# Tuning a minibinder against a YolD-like protein

The target is a YolD-like family protein from Bacillota, or possibly one domain of it.

Target sequence: MAVERRAKQFAPFAALKGFEDAVREKEIIYEPRRILSEERKNELDMKLRMLKPGMEIQVEYFTGNPLLPGFGRYHTVKGDVAFFDPSVGLRIGDTEIEIRDICEMSGDVFEVLEMPC

Starting binder: SNYLLFLLEIEGKDENGNDVTLDIYALVPIDDYTGEMTMDDIIIPDINDPYDKRVRQISLEDAKEIFRDTLGIDLDAHIAAAMAAGDFISLN

Predicted complex (target, then binder):
Amino acid sequence: MAVERRAKQFAPFAALKGFEDAVREKEIIYEPRRILSEERKNELDMKLRMLKPGMEIQVEYFTGNPLLPGFGRYHTVKGDVAFFDPSVGLRIGDTEIEIRDICEMSGDVFEVLEMPC
Amino acid sequence: SNYLLFLLEIEGKDENGNDVTLDIYALVPIDDYTGEMTMDDIIIPDINDPYDKRVRQISLEDAKEIFRDTLGIDLDAHIAAAMAAGDFISLN
């Protein structure tokens, strides 16, 4: 017979609030990897083909939690392209980024993709 | 990966004396080969907000202290009971 399957305790409001406050103080929050549209993938591919060392760009990228498949954190870095090889990766300043983890790239250098009137 | 799943239901009163229930679902990573916990962390999905798909990760040491100090719950005992009951799930 299962006698202790759950904690059957009354918790006054202060105890429940104390629990939630303590959890929020210690928690690390992870989010699911975003699914990119074909349009976003094509845009990224075009921008990647333009990259050369010395360009100043901003990149948003994902870092996965290996113990939570499909979850991780997004980061943003802005700086000069220090290295780029499509078979190896991208380095912005001292930050190394996997190409498959990129979800957004921006920068003035990409404005050439918009034709002036 | 295999996870140990358990449910904690905490019953109480709010500030106005109304009954409330806090449901906590927790996932503890388990080594498929040994059946032992693979990390010192516990994962608490936020299932009470259908629009917030983020997850909370708290070290198992912190979680044990928080459950004990705020709710008087022995988390080690609940983990042991879930392991004895075989409450495992697989995430793909």

Every structure and change in binding described here comes from computation, and none has been measured.

## 1. E9D

The starting binder is the first baseline. Its Glu9, in strand 1, forms a salt bridge with target Arg6. What happens if this acid is shortened to aspartate?

Result: The edit is predicted to be neutral and is not kept. Asp9 retains the salt bridge, touches target Lys8 and makes backbone hydrogen bonds with target Ala7 and Gln9. Either acid seems to serve.

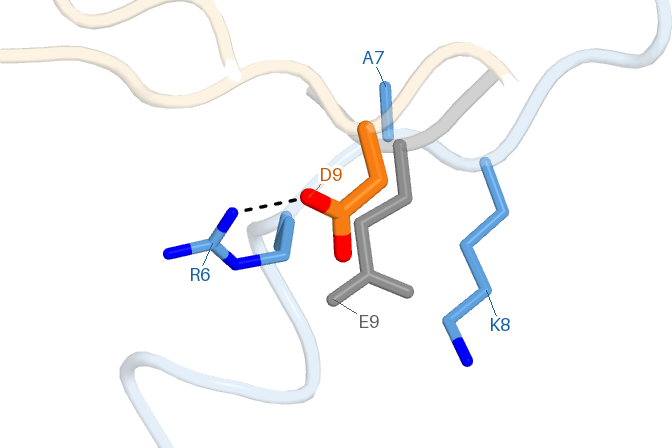
E9D, with the old side chain gray, the new one orange, and target Arg6, Ala7 and Lys8 blue. Here and below, any dashes link polar atoms that lie close in one sampled model; the description keeps to bonds found in a majority of the models.

## 2. L71Y

Binder Leu71, in helix 1, rests against target Ala15 and Phe19. How does tyrosine fare here?

Result: Predicted affinity is far lower, so Leu71 stays. The mutant cannot be placed reliably on the target. A bulky, hydroxyl-tipped ring may fit this nonpolar patch poorly.

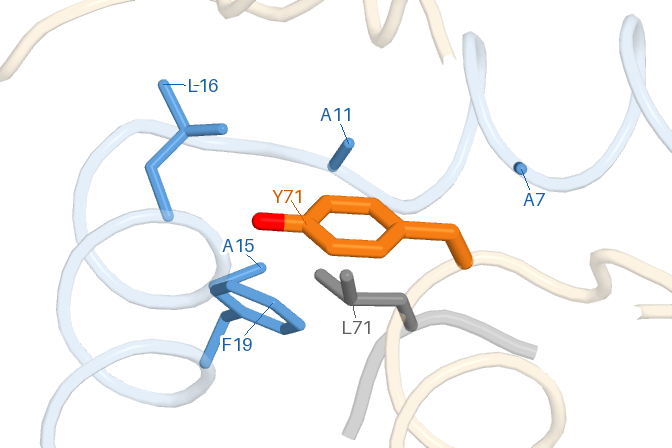
L71Y beside target Ala15, Leu16 and Phe19.

## 3. H78D

In helix 2, binder His78 contacts target Ala7. What does a negatively charged aspartate do in its place?

Result: Computed binding is about the same, and His78 remains. Asp78 has no stable partner on the target, while binder Lys13 gains a contact with target Phe10.

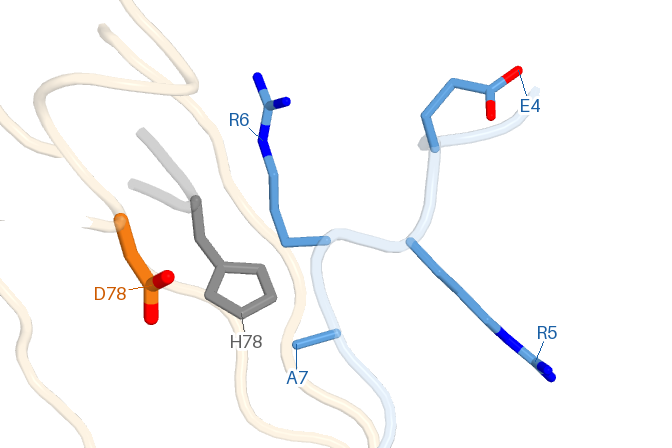
H78D near target Arg5, Arg6 and Ala7.

## 4. H78A

What if the same histidine, next to target Ala7, is trimmed to alanine?

Result: Computed binding goes down, and the edit is dropped. No dependable arrangement of the complex emerges. Losing the Ala7 contact is unlikely to be the whole reason, since aspartate loses it without penalty.

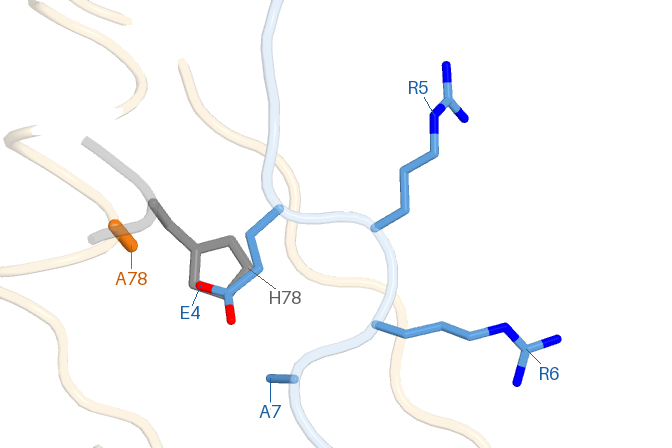
H78A near target Arg5, Arg6 and Ala7.

## 5. T70I

Binder Thr70, in helix 1, lies against target Gly18 and Phe19. What follows from making it isoleucine, similarly branched but larger and nonpolar?

Result: The edit is predicted to be deleterious, so Thr70 stays. The mutant's placement is uncertain, but the close approach to Gly18 may leave little room for extra bulk.

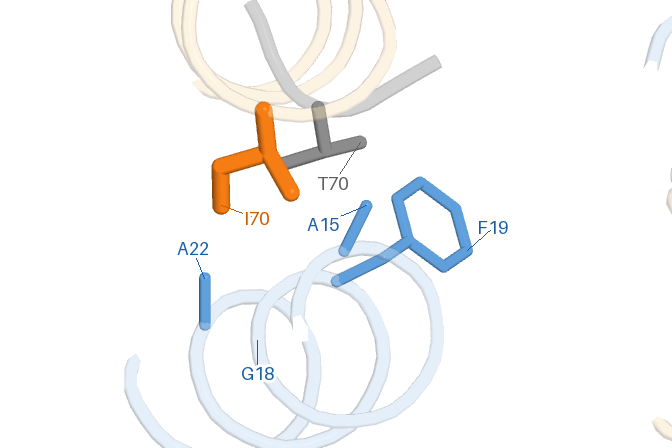
T70I beside target Gly18, Phe19 and Ala22.

## 6. E15D

Glu15, in a binder loop, touches target Phe13. Does shortening it to aspartate matter?

Result: Predicted affinity is essentially unchanged, and the baseline stands. Asp15 still meets Phe13, suggesting that this contact does not need the longer side chain.

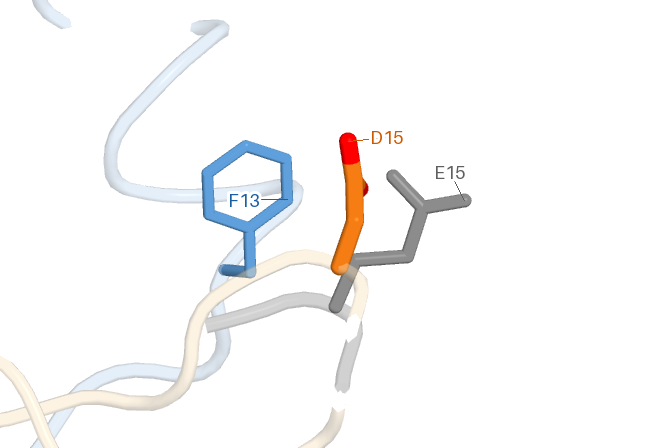
E15D beside target Phe13.

## 7. F6Y

Binder Phe6, in strand 1, has no consistent contact with the target. What does adding a hydroxyl to its ring do?

Result: Predicted affinity is higher, and F6Y enters the baseline. Tyr6 grazes target Arg6 and Ala7. Binder Leu8 gains contact with Ala7, while binder Tyr3 loses a hydrogen bond to the backbone of target Leu67. A polar tip may suit the charged surroundings of Arg6, though such light contacts leave the cause uncertain.

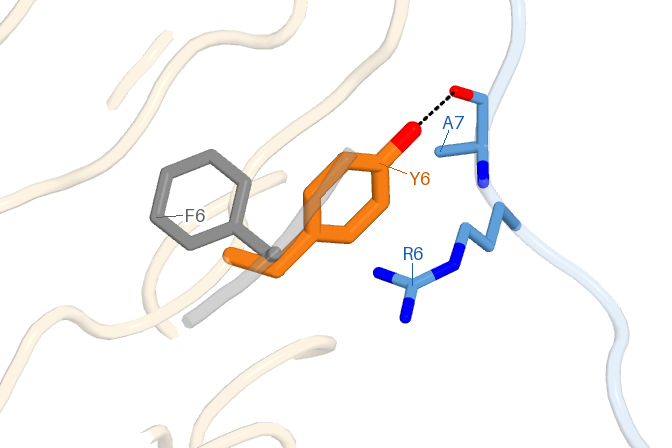
F6Y near target Arg6 and Ala7.

## 8. H78Q

Binder His78 now only brushes target Ala7 and Gln9. How does glutamine, polar and of similar length, compare?

Result: Computed binding goes down sharply, and His78 is retained. The model gives no trustworthy placement for this mutant. The contacts do not explain why aspartate is tolerated here while alanine and glutamine are not.

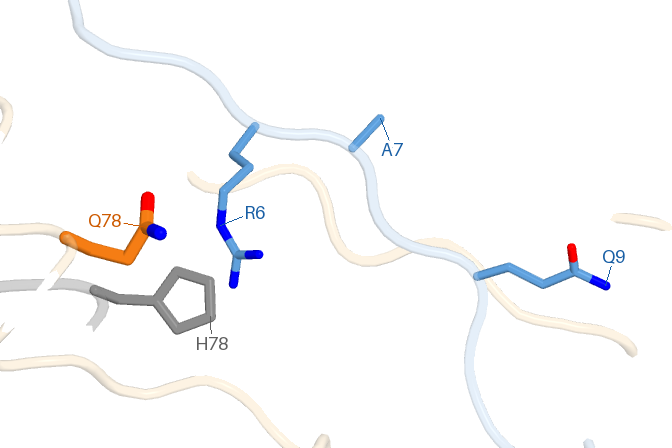
H78Q near target Arg6, Ala7 and Gln9.

## 9. Q57M

Binder Gln57, in strand 4, pairs its backbone with target Ile28, leans on target Tyr30 and hydrogen-bonds to target Asn65. What happens when methionine replaces it?

Result: The edit is predicted to stabilize the complex and is carried forward. Met57 keeps the backbone pairing and the Tyr30 contact, gives up the Asn65 bond and reaches target Leu68. A flexible, nonpolar chain against Tyr30 and Leu68 is probably worth more than the lost hydrogen bond.

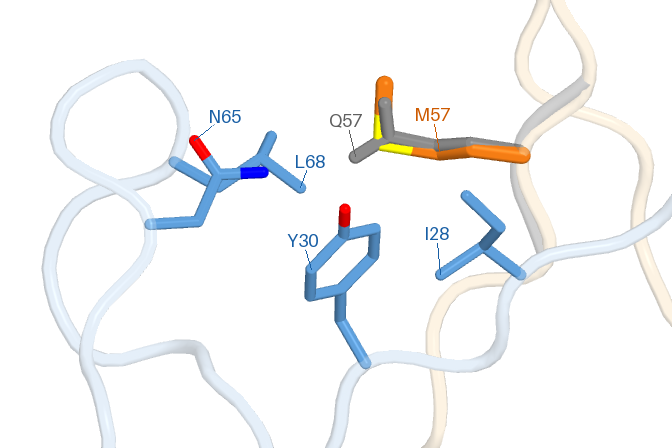
Q57M among target Ile28, Tyr30, Asn65 and Leu68.

## 10. M57F

With binder Met57 lying against target Tyr30 and Leu68, what is the effect of an aromatic ring there?

Result: Predicted affinity is lower, so Met57 remains. Phe57 has the same partners, including the backbone bond to target Ile28, so contacts alone do not explain the loss. A rigid ring may adapt to the site less well than methionine.

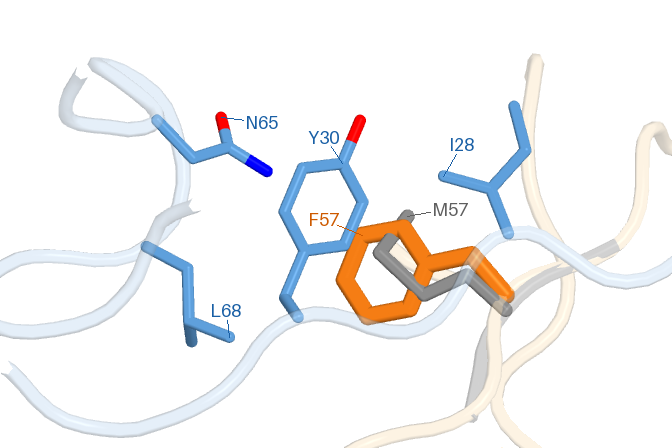
M57F among target Ile28, Tyr30 and Leu68.

## 11. P45R

Pro45, in binder strand 3, makes no lasting contact with the target. Does arginine there change anything?

Result: Computed binding goes up, and P45R joins the baseline. Arg45 has no stable target partner either, but other contacts shift. Binder Ile10 and Leu22 now meet target Phe19, and binder Val20 meets target Leu16. Binder Asp46 no longer sits close to the like charge of target Glu20. Binder Leu8 and Ile47 lose contact with target Gln9 and Leu16, respectively. The benefit is probably indirect, perhaps because removing proline's backbone constraint lets the strands settle differently.

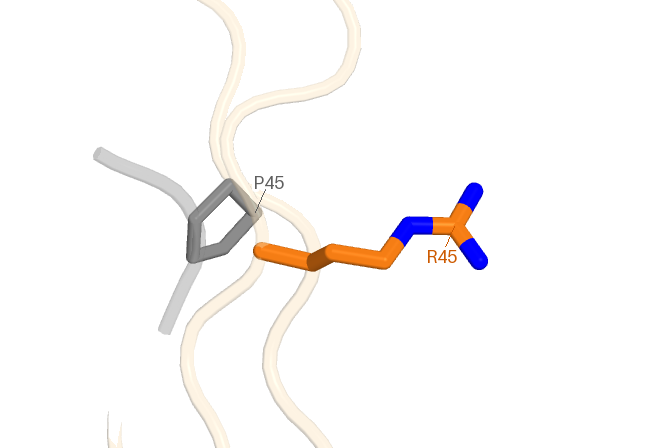
P45R, with no target residue close enough to be drawn.

## 12. E11I

Binder Glu11, in strand 1, makes backbone hydrogen bonds with target Gln9 and Ala11. What does isoleucine, a common strand residue, do here?

Result: The edit is predicted to be neutral and is left out. Ile11 keeps both pairings and adds contacts with target Lys8 and Phe10. This position seems to work mainly through its backbone.

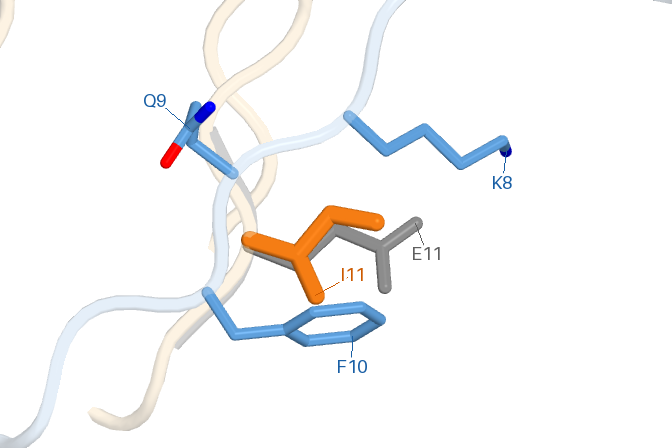
E11I alongside target Lys8, Gln9 and Phe10.

## 13. P29V

Binder Pro29, in strand 2, sits against target Leu67. How does valine compare with this proline?

Result: Predicted affinity hardly moves, and Pro29 stays. Val29 also touches Leu67, so either compact, nonpolar residue appears adequate. Elsewhere, salt bridges rearrange and binder Val55 loses contact with target Leu68.

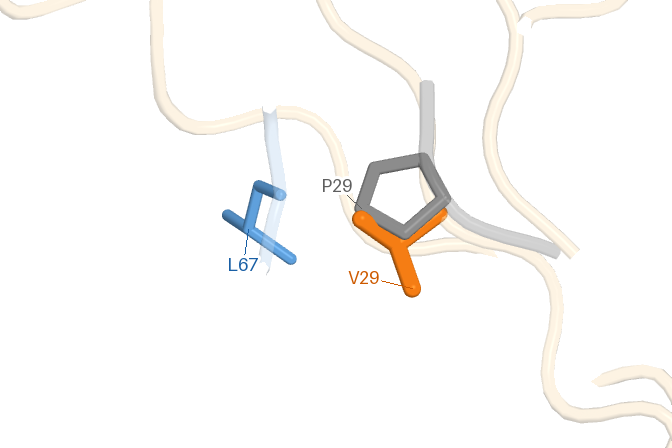
P29V beside target Leu67.

## 14. I66W

Binder Ile66, in helix 1, contacts Phe19, Ala22, Val23 and Lys26 on a target helix. What happens with the much larger tryptophan?

Result: Computed binding holds roughly level, and the edit is not adopted. Trp66 meets the same residues. Binder Asp62 gains a salt bridge with Lys26, but other contacts vanish, including that of binder Ile10 with Phe19. The gains and losses may cancel.

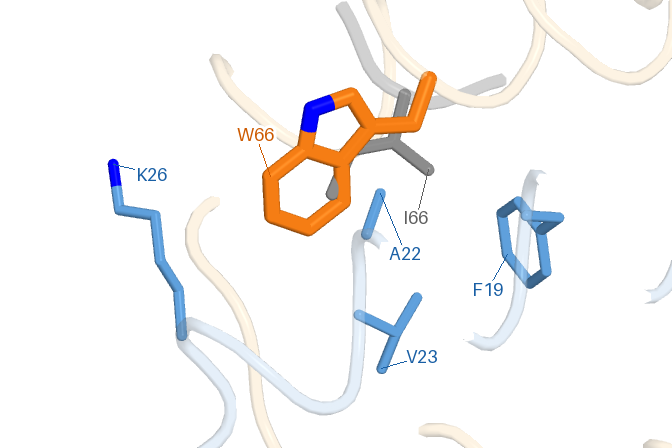
I66W facing target Phe19, Ala22, Val23 and Lys26.

## 15. Y6Q

In the current baseline, binder Tyr6 rests on target Arg6. What if glutamine takes its place?

Result: Predicted affinity is similar, so Tyr6 is kept. Gln6 only skims Arg6. Since tyrosine outperforms phenylalanine and glutamine roughly matches tyrosine, a polar end may matter more here than a ring.

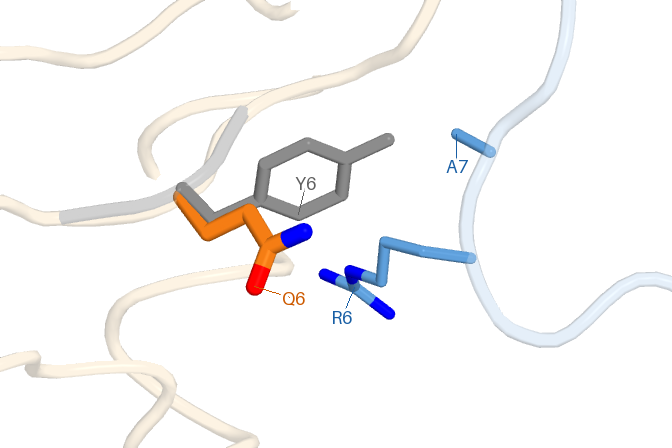
Y6Q near target Arg6 and Ala7.

## 16. D87E

Asp87, in a binder loop, makes faint contact with target Val3. What does lengthening it to glutamate do?

Result: The change is predicted to be neutral, leaving the baseline as it is. Glu87 finds no regular target partner, which suggests a peripheral position.

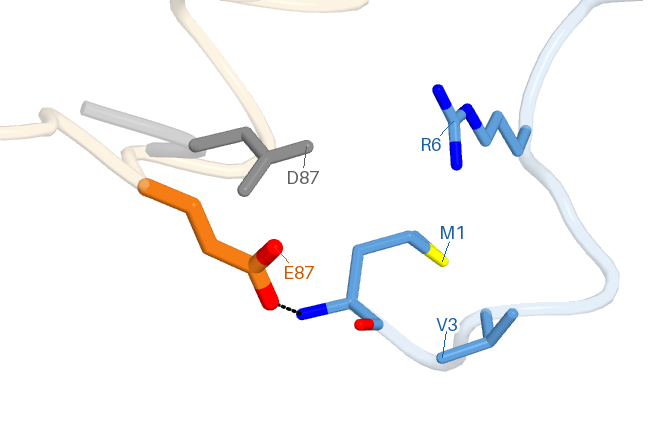
D87E near target Met1, Val3 and Arg6.

## 17. R56E

Binder Arg56, in strand 4, forms salt bridges with target Glu20 and Glu27. What is the effect of reversing its charge?

Result: The edit is predicted to destabilize the complex, and Arg56 stays. Glu56 still touches Glu27, but both salt bridges are gone and like charges now sit together. Trading attraction for repulsion is the likely cause, although binder Leu27 also loses contact with target Leu68.

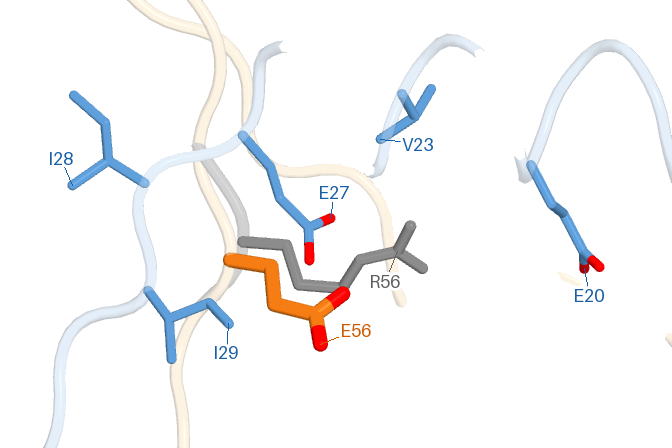
R56E near target Glu20, Val23 and Glu27.

## What this target wants from a binder

The best design carries F6Y, P45R and Q57M, and its predicted affinity is far higher than that of the starting binder.

Final binder: SNYLLYLLEIEGKDENGNDVTLDIYALVPIDDYTGEMTMDDIIIRDINDPYDKRVRMISLEDAKEIFRDTLGIDLDAHIAAAMAAGDFISLN

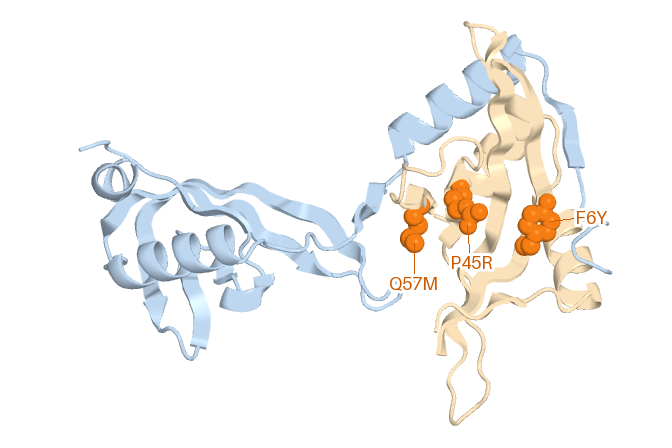
The final complex, with the target pale blue, the binder pale orange, and the side chains changed by F6Y, P45R and Q57M as orange spheres.

The predictions favor a binder that pairs backbones with two stretches of the target. Binder positions 9 and 11 bond to target Ala7, Gln9 and Ala11, and each tolerates the alternative tried. Binder positions 55 and 57 bond to target Tyr30 and Ile28. Along that strand, the preference is for arginine at 56, facing target Glu20 and Glu27, and flexible, nonpolar methionine at 57, against target Tyr30 and Leu68.

Between those stretches, target Phe19 anchors a largely nonpolar cluster with binder Ile10, Leu22, Ile44, Ile66, Phe67, Thr70 and Leu71. Position 66 accepts more bulk, whereas threonine at 70 and leucine at 71 do better than the larger residues tried. The predictions also favor a polar-tipped residue at binder position 6 and, apparently indirectly, arginine over proline at 45.

In the binder, they disfavor glutamate at 56, phenylalanine at 57, isoleucine at 70 and alanine at 78. The largest losses in computed binding come from tyrosine at 71 and glutamine at 78, so even a residue as lightly engaged as His78 deserves care.